The target is a PadR family transcriptional regulator from Metallosphaera.

Target sequence: MPYKETPKMMIIRGLLQVIVVYILCRYGDMYGYQIKLHIEKLHKRKIPHGVMYTTLKRMVRNGLLTSYTKEGKTFYKVTPDGRDFLRNHLYILDNVNEIIREILGYCSVTFEKQDLGKE

Starting binder sequence: SPIAKLFQLLYDFAVEHNKLVLSSEKGTPALPKQIKLFKDFSKEFHKLYKKFKKKPTKKLAKKIFKLIDDYFAKSEKIANEQDAIELKEDKKNN

A model of the two together, with the target as the first chain:
Amino acid sequence: MPYKETPKMMIIRGLLQVIVVYILCRYGDMYGYQIKLHIEKLHKRKIPHGVMYTTLKRMVRNGLLTSYTKEGKTFYKVTPDGRDFLRNHLYILDNVNEIIREILGYCSVTFEKQDLGKE
Amino acid sequence: SPIAKLFQLLYDFAVEHNKLVLSSEKGTPALPKQIKLFKDFSKEFHKLYKKFKKKPTKKLAKKIFKLIDDYFAKSEKIANEQDAIELKEDKKNN
């Protein structure tokens, strides 16, 4: 199938950190590619490998995650500080939800009127 | 006004984004750059938003959207440049 435009990652870097901790808390330890796949399934857009790598590296450096090698792959584990990080930043998720609701509410009404008038 | 509400929500998101980015970039040259970027953005946002609430126009709304979009683009550029430096160092050490 011909490739249509693949949207670039639209997740803002700070939000990405919160989502990574959530995925690891919810689904357990996993390696970087697995984390990437979980986020892409949730977000339905590709995340550049370099962004994923630097995000995970920095999260380990900042003590939110630890890493260990298993079967030649680097697995990531949430630390107690990582759990506190998620708890303390749930507000950003609520803020994103409010923005989405505002946009969808506007577009739902506007597109409904336009669709009825369009051919 | 729905558009004024959206601007406020987007600004609040930028505040939370900035907090997360500053925490992530502690101890790096990117930190002072992010601080200055947000300070300049916040000052200009409040200036334009005050004018918009007084007299909402399409021109002013476009200006505010552009300002917000530019903030996120510039913040991401700063982060990407710092991460590129660190990625290069990691490859040299491997």
């Amino acid at each position: 199938m011909p490739y249509k435009e693949t949207p670039k990652m639209m997740i803002i870097r700070g939000l990405l950190q919160v989502i990574v901790v959530y995925i690891l808390c919810r689904y357990g330890d996993m390696y970087g590619y697995q984390i990437k796949l979980h986020i892409e399934k949730l977000h339905k857009r590709k995340i550049p490998h370099g962004v994923m790598y630097t995000t995970l590296k920095r999260m380990v450096r900042n003590g939110l995650l630890t890493s260990y090698t298993k079967e030649g792959k680097t697995f990531y584990k949430v630390t107690p500080d990582g759990r506190d990080f998620l708890r303390n930043h749930l507000y950003i998720l609520d803020n994103v939800n409010e923005i989405i609701r505002e946009i969808l509410g506007y577009c739902s009404v506007t597109f409904e009127k336009q669709d009825l008038g369009k051919e | 006004s729905p558009i004024a509400k959206l601007f406020q929500l987007l600004y609040d998101f930028a505040v939370e984004h900035n907090k997360l980015v500053l925490s992530s970039e502690k101890g790096t040259p990117a930190l002072p750059k992010q601080i200055k970027l947000f300070k300049d953005f916040s000052k200009e946002f409040h200036k334009l938003y005050k004018k918009f609430k007084k007299k909402p126009t399409k021109k002013l709304a476009k200006k505010i959207f552009k300002l917000i979009d530019d903030y996120f683009a510039k913040s991401e550029k700063i982060a990407n440049e710092q991460d590129a430096i660190e990625l290069k160092e990691d490859k040299k050490n491997n």

Every structure and binding outcome here is computed, not measured.

Problem 1. Binder E86, in helix 3, forms salt bridges with target K57, R58 and R61. What does E86->Q do?

Solution. The mutation is predicted to diminish binding greatly, so the starting design remains the reference, the best design so far and the basis for the next round. The variant cannot be placed reliably on the target. Glutamine has a similar size but no charge, which suggests that this basic patch needs an acidic partner.

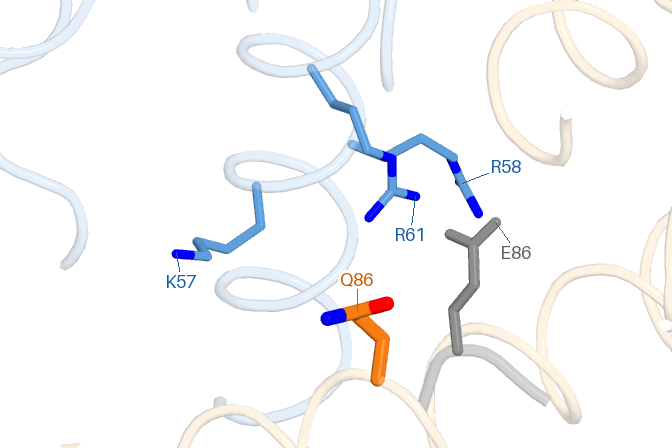
Binder E86->Q beside target K57, R58 and R61, with the old side chain gray, the new one orange and target residues blue. Throughout, dashed lines are the polar contacts of just the one model drawn; some don't hold up in repeat predictions, and the text doesn't count them.

Problem 2. In helix 1, binder L20 rests against target G14, V18, F85, H89 and I92, while binder E25 pairs with target R58. How do L20->K and E25->D fare together?

Solution. The variant is predicted to bind far more weakly and is dropped. No dependable bound arrangement emerges. Burying a charged lysine in a largely nonpolar pocket is a likely cause, although the shorter acid may also contribute.

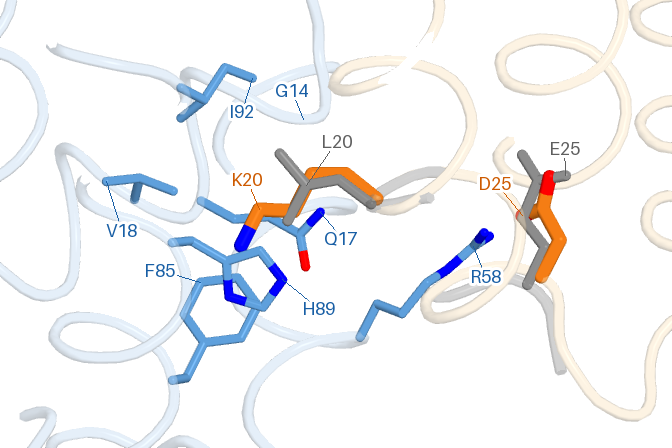
Binder L20->K and E25->D, laid onto the earlier pose, with target G14, Q17, V18, R58, F85, H89 and I92.

Problem 3. Binder E86 still bridges to target K57, R58 and R61. What follows from E86->D?

Solution. Predicted binding is about the same, and the reference stands. Aspartate keeps only the bridge to target R58, and binder S23 gains a backbone hydrogen bond to target N62. Taken with round 1, this suggests that charge matters more than reach at position 86.

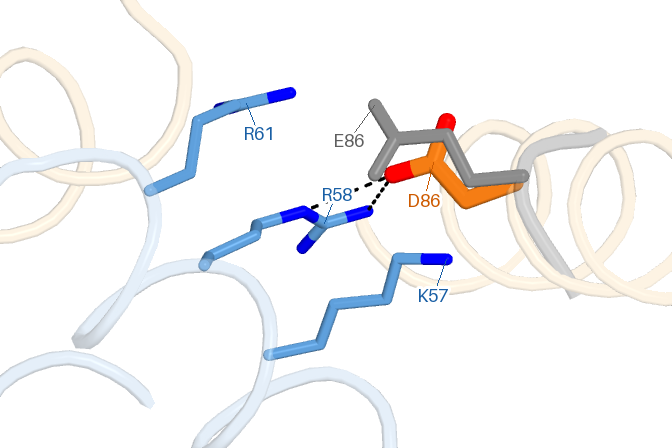
Binder E86->D with target K57, R58 and R61.

Problem 4. Binder S1, in the loop that begins the chain, has no lasting contact with the target. What is the effect of S1->M?

Solution. It is predicted to boost binding and enters the reference. Methionine makes no lasting contact either, but the binder shifts. Binder L6 now meets target Y106, and binder D12 meets target I99. Binder L9 trades target E98 and I99 for I103, and binder F13 leaves target I92. The contacts do not explain how methionine brings this about.

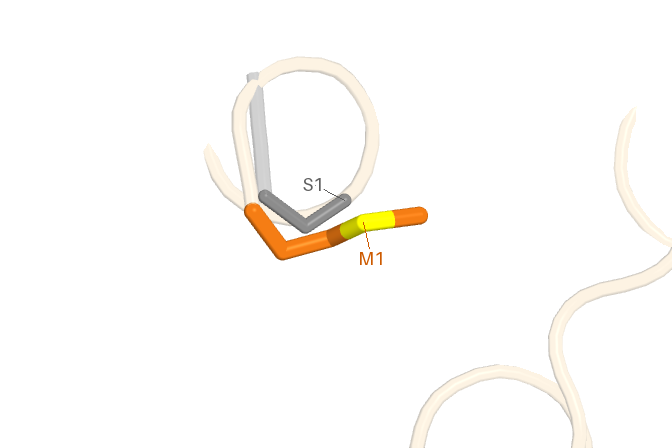
Binder S1->M, with the old binder laid onto the new pose and no target residue close enough to draw.

Problem 5. Binder L6 lies against target Y106. In helix 3, binder E76 touches target M10 and forms a salt bridge with target R13. What happens with L6->G and E76->S?

Solution. The pair is predicted to diminish binding and is not kept. The binder moves, with its G6 just grazing target E102 and its S76 retaining only target M10. Glycine removes a nonpolar side chain and may loosen helix 1, but its effect cannot be separated from that of serine.

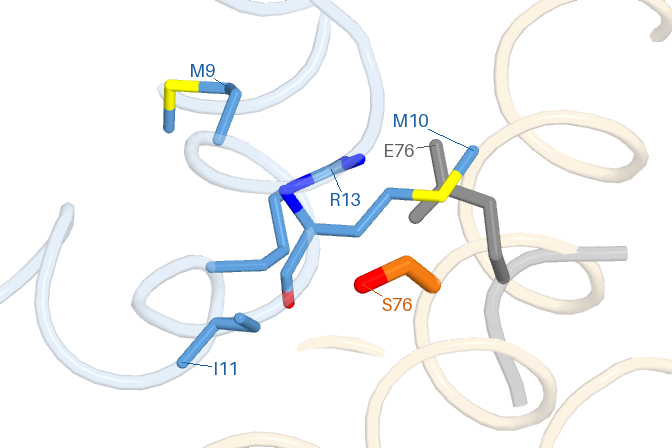
Binder E76->S with target M9, M10, I11 and R13.

Problem 6. Binder L10 only brushes target I103, and binder Q82 has marginal contact with target R58. How does a design with L10->F and Q82->D compare?

Solution. It is predicted to bind more weakly, so the reference holds. Phenylalanine meets target I99, and aspartate forms a salt bridge with target R58. However, the pose shifts, undoing the contacts with target Y106, I103 and I99 gained in round 4. The new local interactions may not repay that rearrangement.

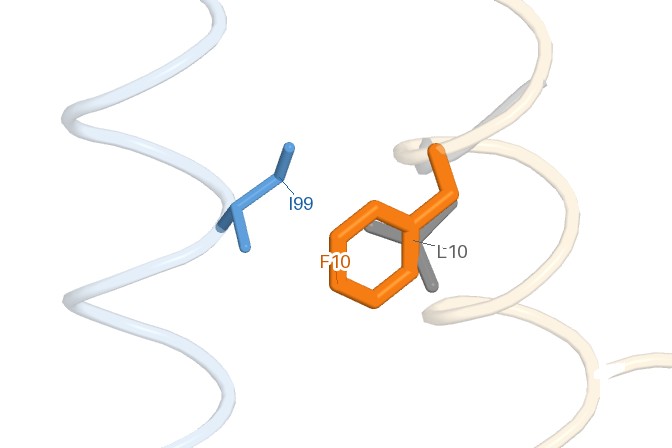
Binder L10->F near target I99, with the old binder laid onto the new pose.

Problem 7. Binder D69, in helix 3, makes no consistent target contact. What does D69->Y do?

Solution. Predicted binding hardly changes, and D69 stays. Tyrosine also finds no steady partner. The pose shifts and loses those same round 4 contacts, so their loss alone probably does not explain round 6.

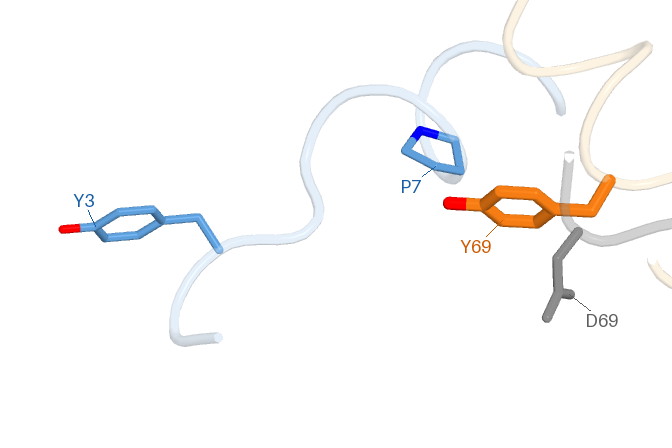
Binder D69->Y with target Y3 and P7.

Problem 8. In the current reference, binder E25, at the end of helix 1, only skims target R58. What comes of E25->F?

Solution. The variant is predicted to bind more tightly and becomes the reference. Phenylalanine settles against target R58. An aromatic ring can lie along arginine's carbon chain or flat charged group, which may be worth more than an exposed acid that scarcely engages it.

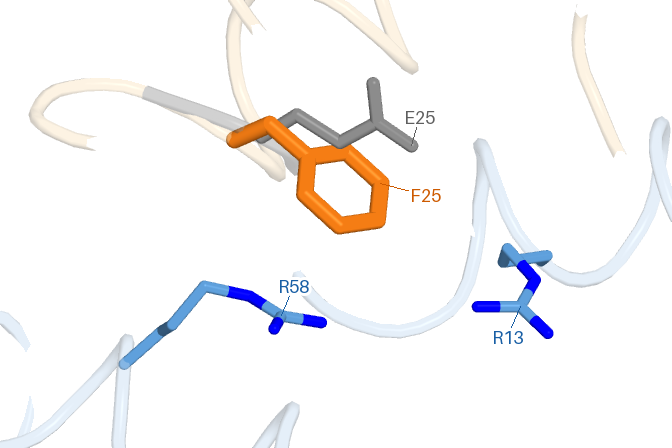
Binder E25->F with target R13 and R58.

Problem 9. Binder S75 lightly touches target M10, while binder E76 contacts target M10 and bridges to R13. What do S75->H and E76->F do?

Solution. Together they are predicted to diminish binding, and both are discarded. Histidine leans on target R13, and phenylalanine on target M9 and I11. Binder F13 loses target I11, and binder L20 loses target L15. The adjacent rings may be bulky enough to disturb the packing of helix 1, though neither can be blamed individually.

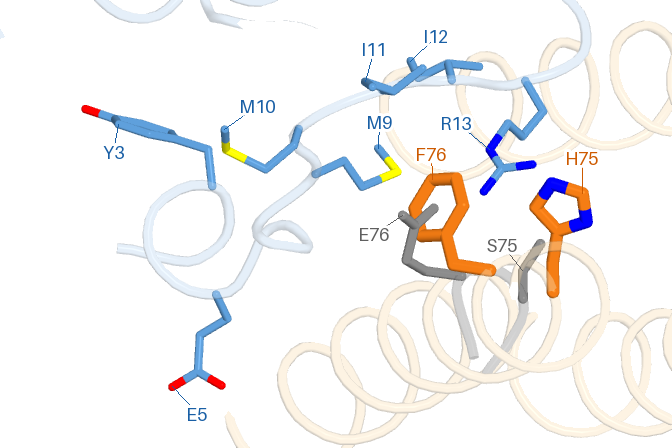
Binder S75->H and E76->F with target residues including M9, M10, I11 and R13.

Problem 10. Binder F72, in helix 3, sits against target P7, and binder S75 still grazes target M10. How do F72->Y and S75->A fare?

Solution. They are predicted to boost binding and are carried forward. Tyrosine contacts target K8, M10 and I11, and alanine fits against target M10. Binder H17 gains packing with target I11 and a hydrogen bond to its backbone, while binder E76 loses its bridge to target R13. A closer fit around this mostly nonpolar stretch probably explains the gain, which belongs to the pair.

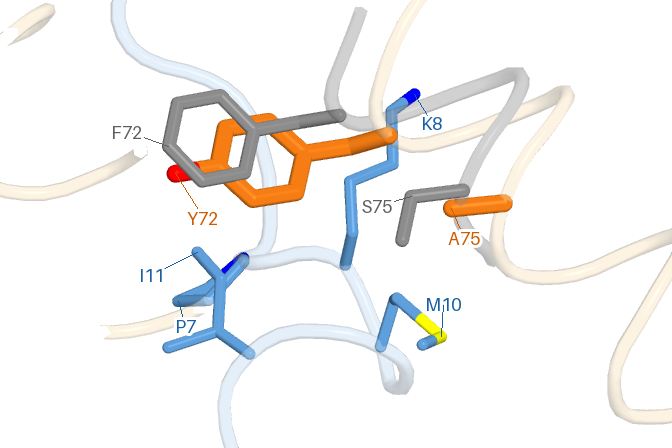
Binder F72->Y and S75->A with target P7, K8, M10 and I11.

Problem 11. Binder I3 just reaches target Y106. Binder D83, in helix 3, forms salt bridges with target R13 and R58, and both touches and hydrogen-bonds to target T54. What follows from I3->V and D83->L?

Solution. This design is predicted to bind more weakly and is set aside. Valine makes a backbone hydrogen bond to target Y106. Leucine lies against target G50, V51 and T54 but cannot replace aspartate's salt bridges or side-chain hydrogen bond, the likelier source of the loss.

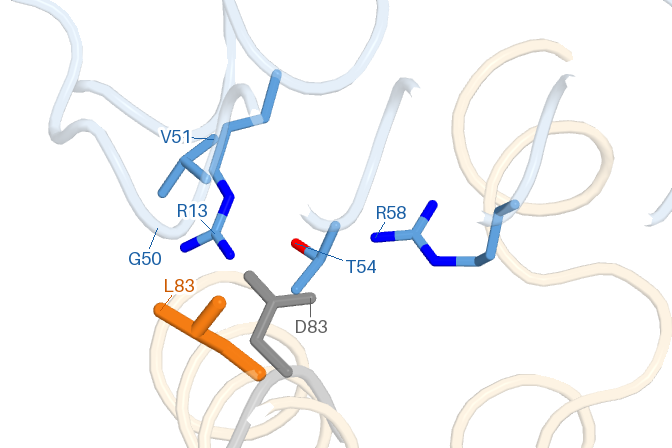
Binder D83->L with target R13, G50, V51, T54 and R58.

Problem 12. With binder I3 again near target Y106 and binder D83 engaging target R13, T54 and R58, what do I3->Y and D83->H do?

Solution. They are predicted to diminish binding sharply, and neither is kept. Tyrosine has no stable contact. Histidine touches target G50, V51 and T54, hydrogen-bonding to T54 and the G50 backbone, but the salt bridges are gone. The arginines seem to need a negative charge here, although position 83 is never changed alone.

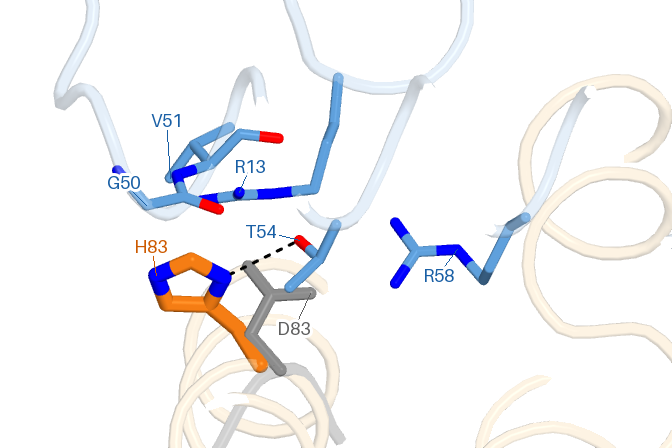
Binder D83->H with target R13, G50, V51, T54 and R58.

Problem 13. Binder I3, early in helix 1, has only glancing contact with target Y106. What is the effect of I3->T?

Solution. Binding is predicted to stay level, so I3 remains. Threonine hydrogen-bonds to target E102, while binder K5 loses its salt bridge to that residue. Gains and losses may cancel. This tolerance supports, without proving, the idea that position 83 drives the previous two outcomes.

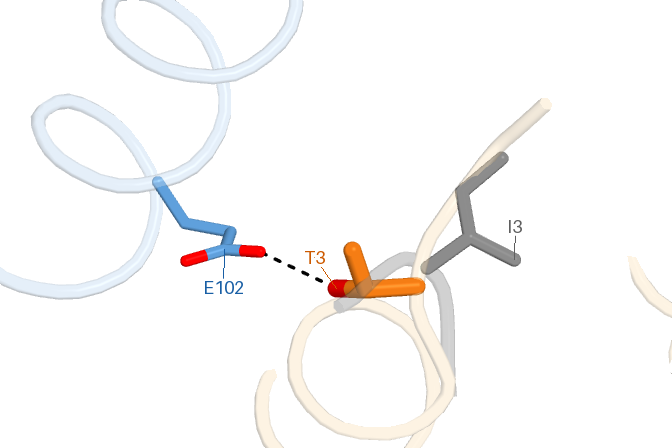
Binder I3->T near target E102, with the old binder laid onto the new pose.

Problem 14. Binder S24, late in helix 1, touches and hydrogen-bonds to target Q17 and has a backbone hydrogen bond to target R58. How does S24->Q compare?

Solution. It is predicted to bind about equally well, leaving the reference unchanged. Glutamine still rests on target Q17, but the hydrogen bonds disappear. They may add little, or the longer side chain may compensate.

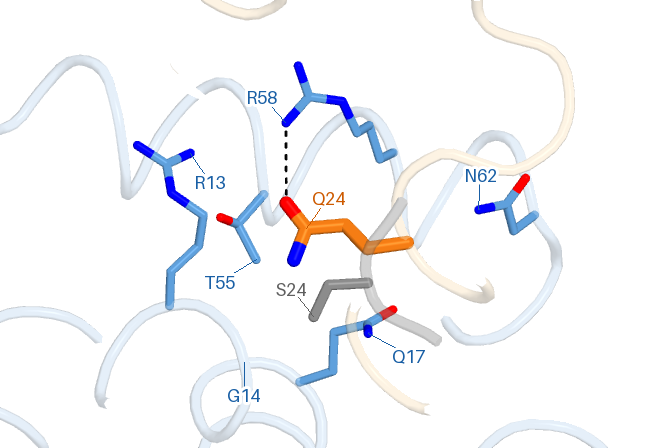
Binder S24->Q with target residues including Q17, R58 and N62.

Problem 15. Binder P2 lies against target Y106, and binder E76 now rests on target M9 and M10. What happens with P2->R and E76->Q?

Solution. Predicted binding is essentially unchanged, and neither mutation is adopted. Arginine keeps target Y106 and bridges to target E102, but binder K5 loses its own bridge there, possibly an even trade. Glutamine touches target E5, M9 and M10 and hydrogen-bonds to the M10 backbone. Position 76 appears not to need a charge in this reference.

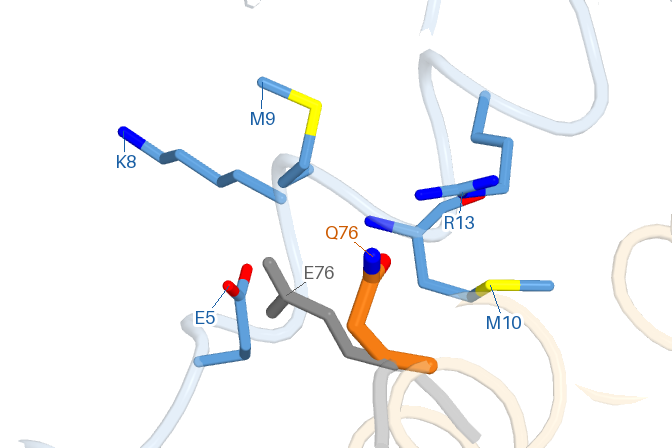
Binder E76->Q with target E5, K8, M9, M10 and R13.

Problem 16. Binder H17, in helix 1, touches target M10, I11 and G14 and hydrogen-bonds to the backbones of M10 and I11. Binder E76 contacts target M9 and M10. What do H17->L and E76->L do?

Solution. The variant is predicted to bind more tightly and becomes the reference. Binder L17 meets target M10 and I11 without the hydrogen bonds, and binder L76 covers target T6, M9 and M10. Binder Y72 trades target I11 for P7. Leucines plausibly suit this greasy surface, though neither is tested alone. Serine and phenylalanine at position 76 may fit less well, but they come with other mutations in earlier references.

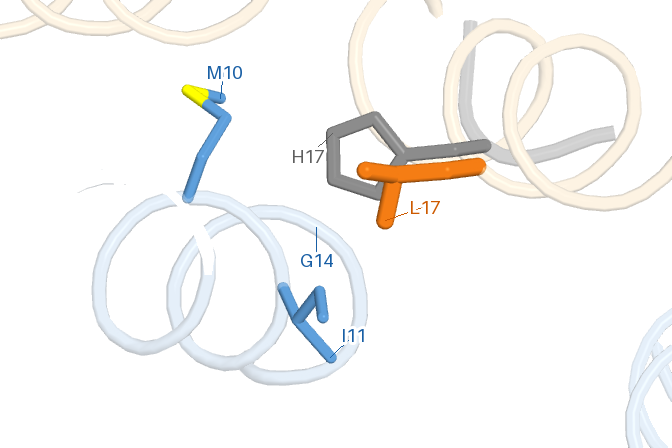
Binder H17->L with target M10, I11 and G14.

The best design overall carries S1->M, H17->L, E25->F, F72->Y, S75->A and E76->L, and is predicted to bind far more tightly than the start, with a confidently modelled interface.

Final binder sequence: MPIAKLFQLLYDFAVELNKLVLSSFKGTPALPKQIKLFKDFSKEFHKLYKKFKKKPTKKLAKKIFKLIDDYYAKALKIANEQDAIELKEDKKNN

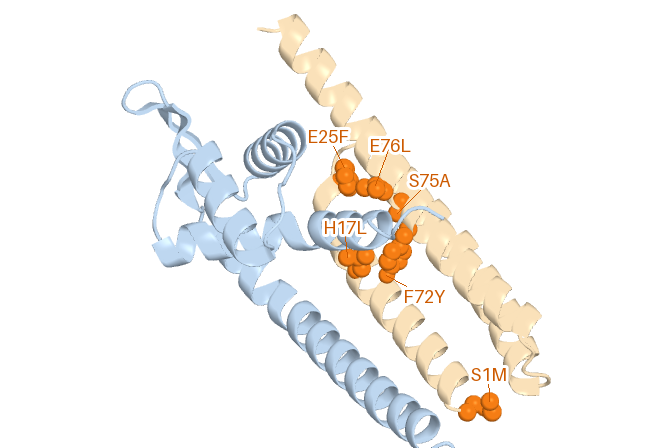
The whole final complex, with the target pale blue, the binder pale orange and side chains that differ from the start as orange spheres.

The predictions favor a nonpolar face on binder helix 1. Its L6, L9 and F13 follow the target helix from V96 to Y106, and its L20 sits among target G14, L15, H89 and I92. They also favor small or medium nonpolar side chains around target M10, supplied by binder L17, A75 and L76, with binder Y72 beside target P7. An aromatic ring at binder position 25 suits target R58. Binder M1 is favored too, for reasons the contacts leave unclear.

Opposite the target's basic patch, the predictions favor acids: binder D83 for target R13 and R58, and glutamate or aspartate at binder position 86 for target R58. Binder D90, never varied, pairs with target K57. The clearest thing to avoid is neutralizing binder position 86. Paired mutations also argue, less directly, against removing the binder's acid at 83, burying a charge at 20, placing glycine at 6, combining F10 with D82, or putting rings at both 75 and 76.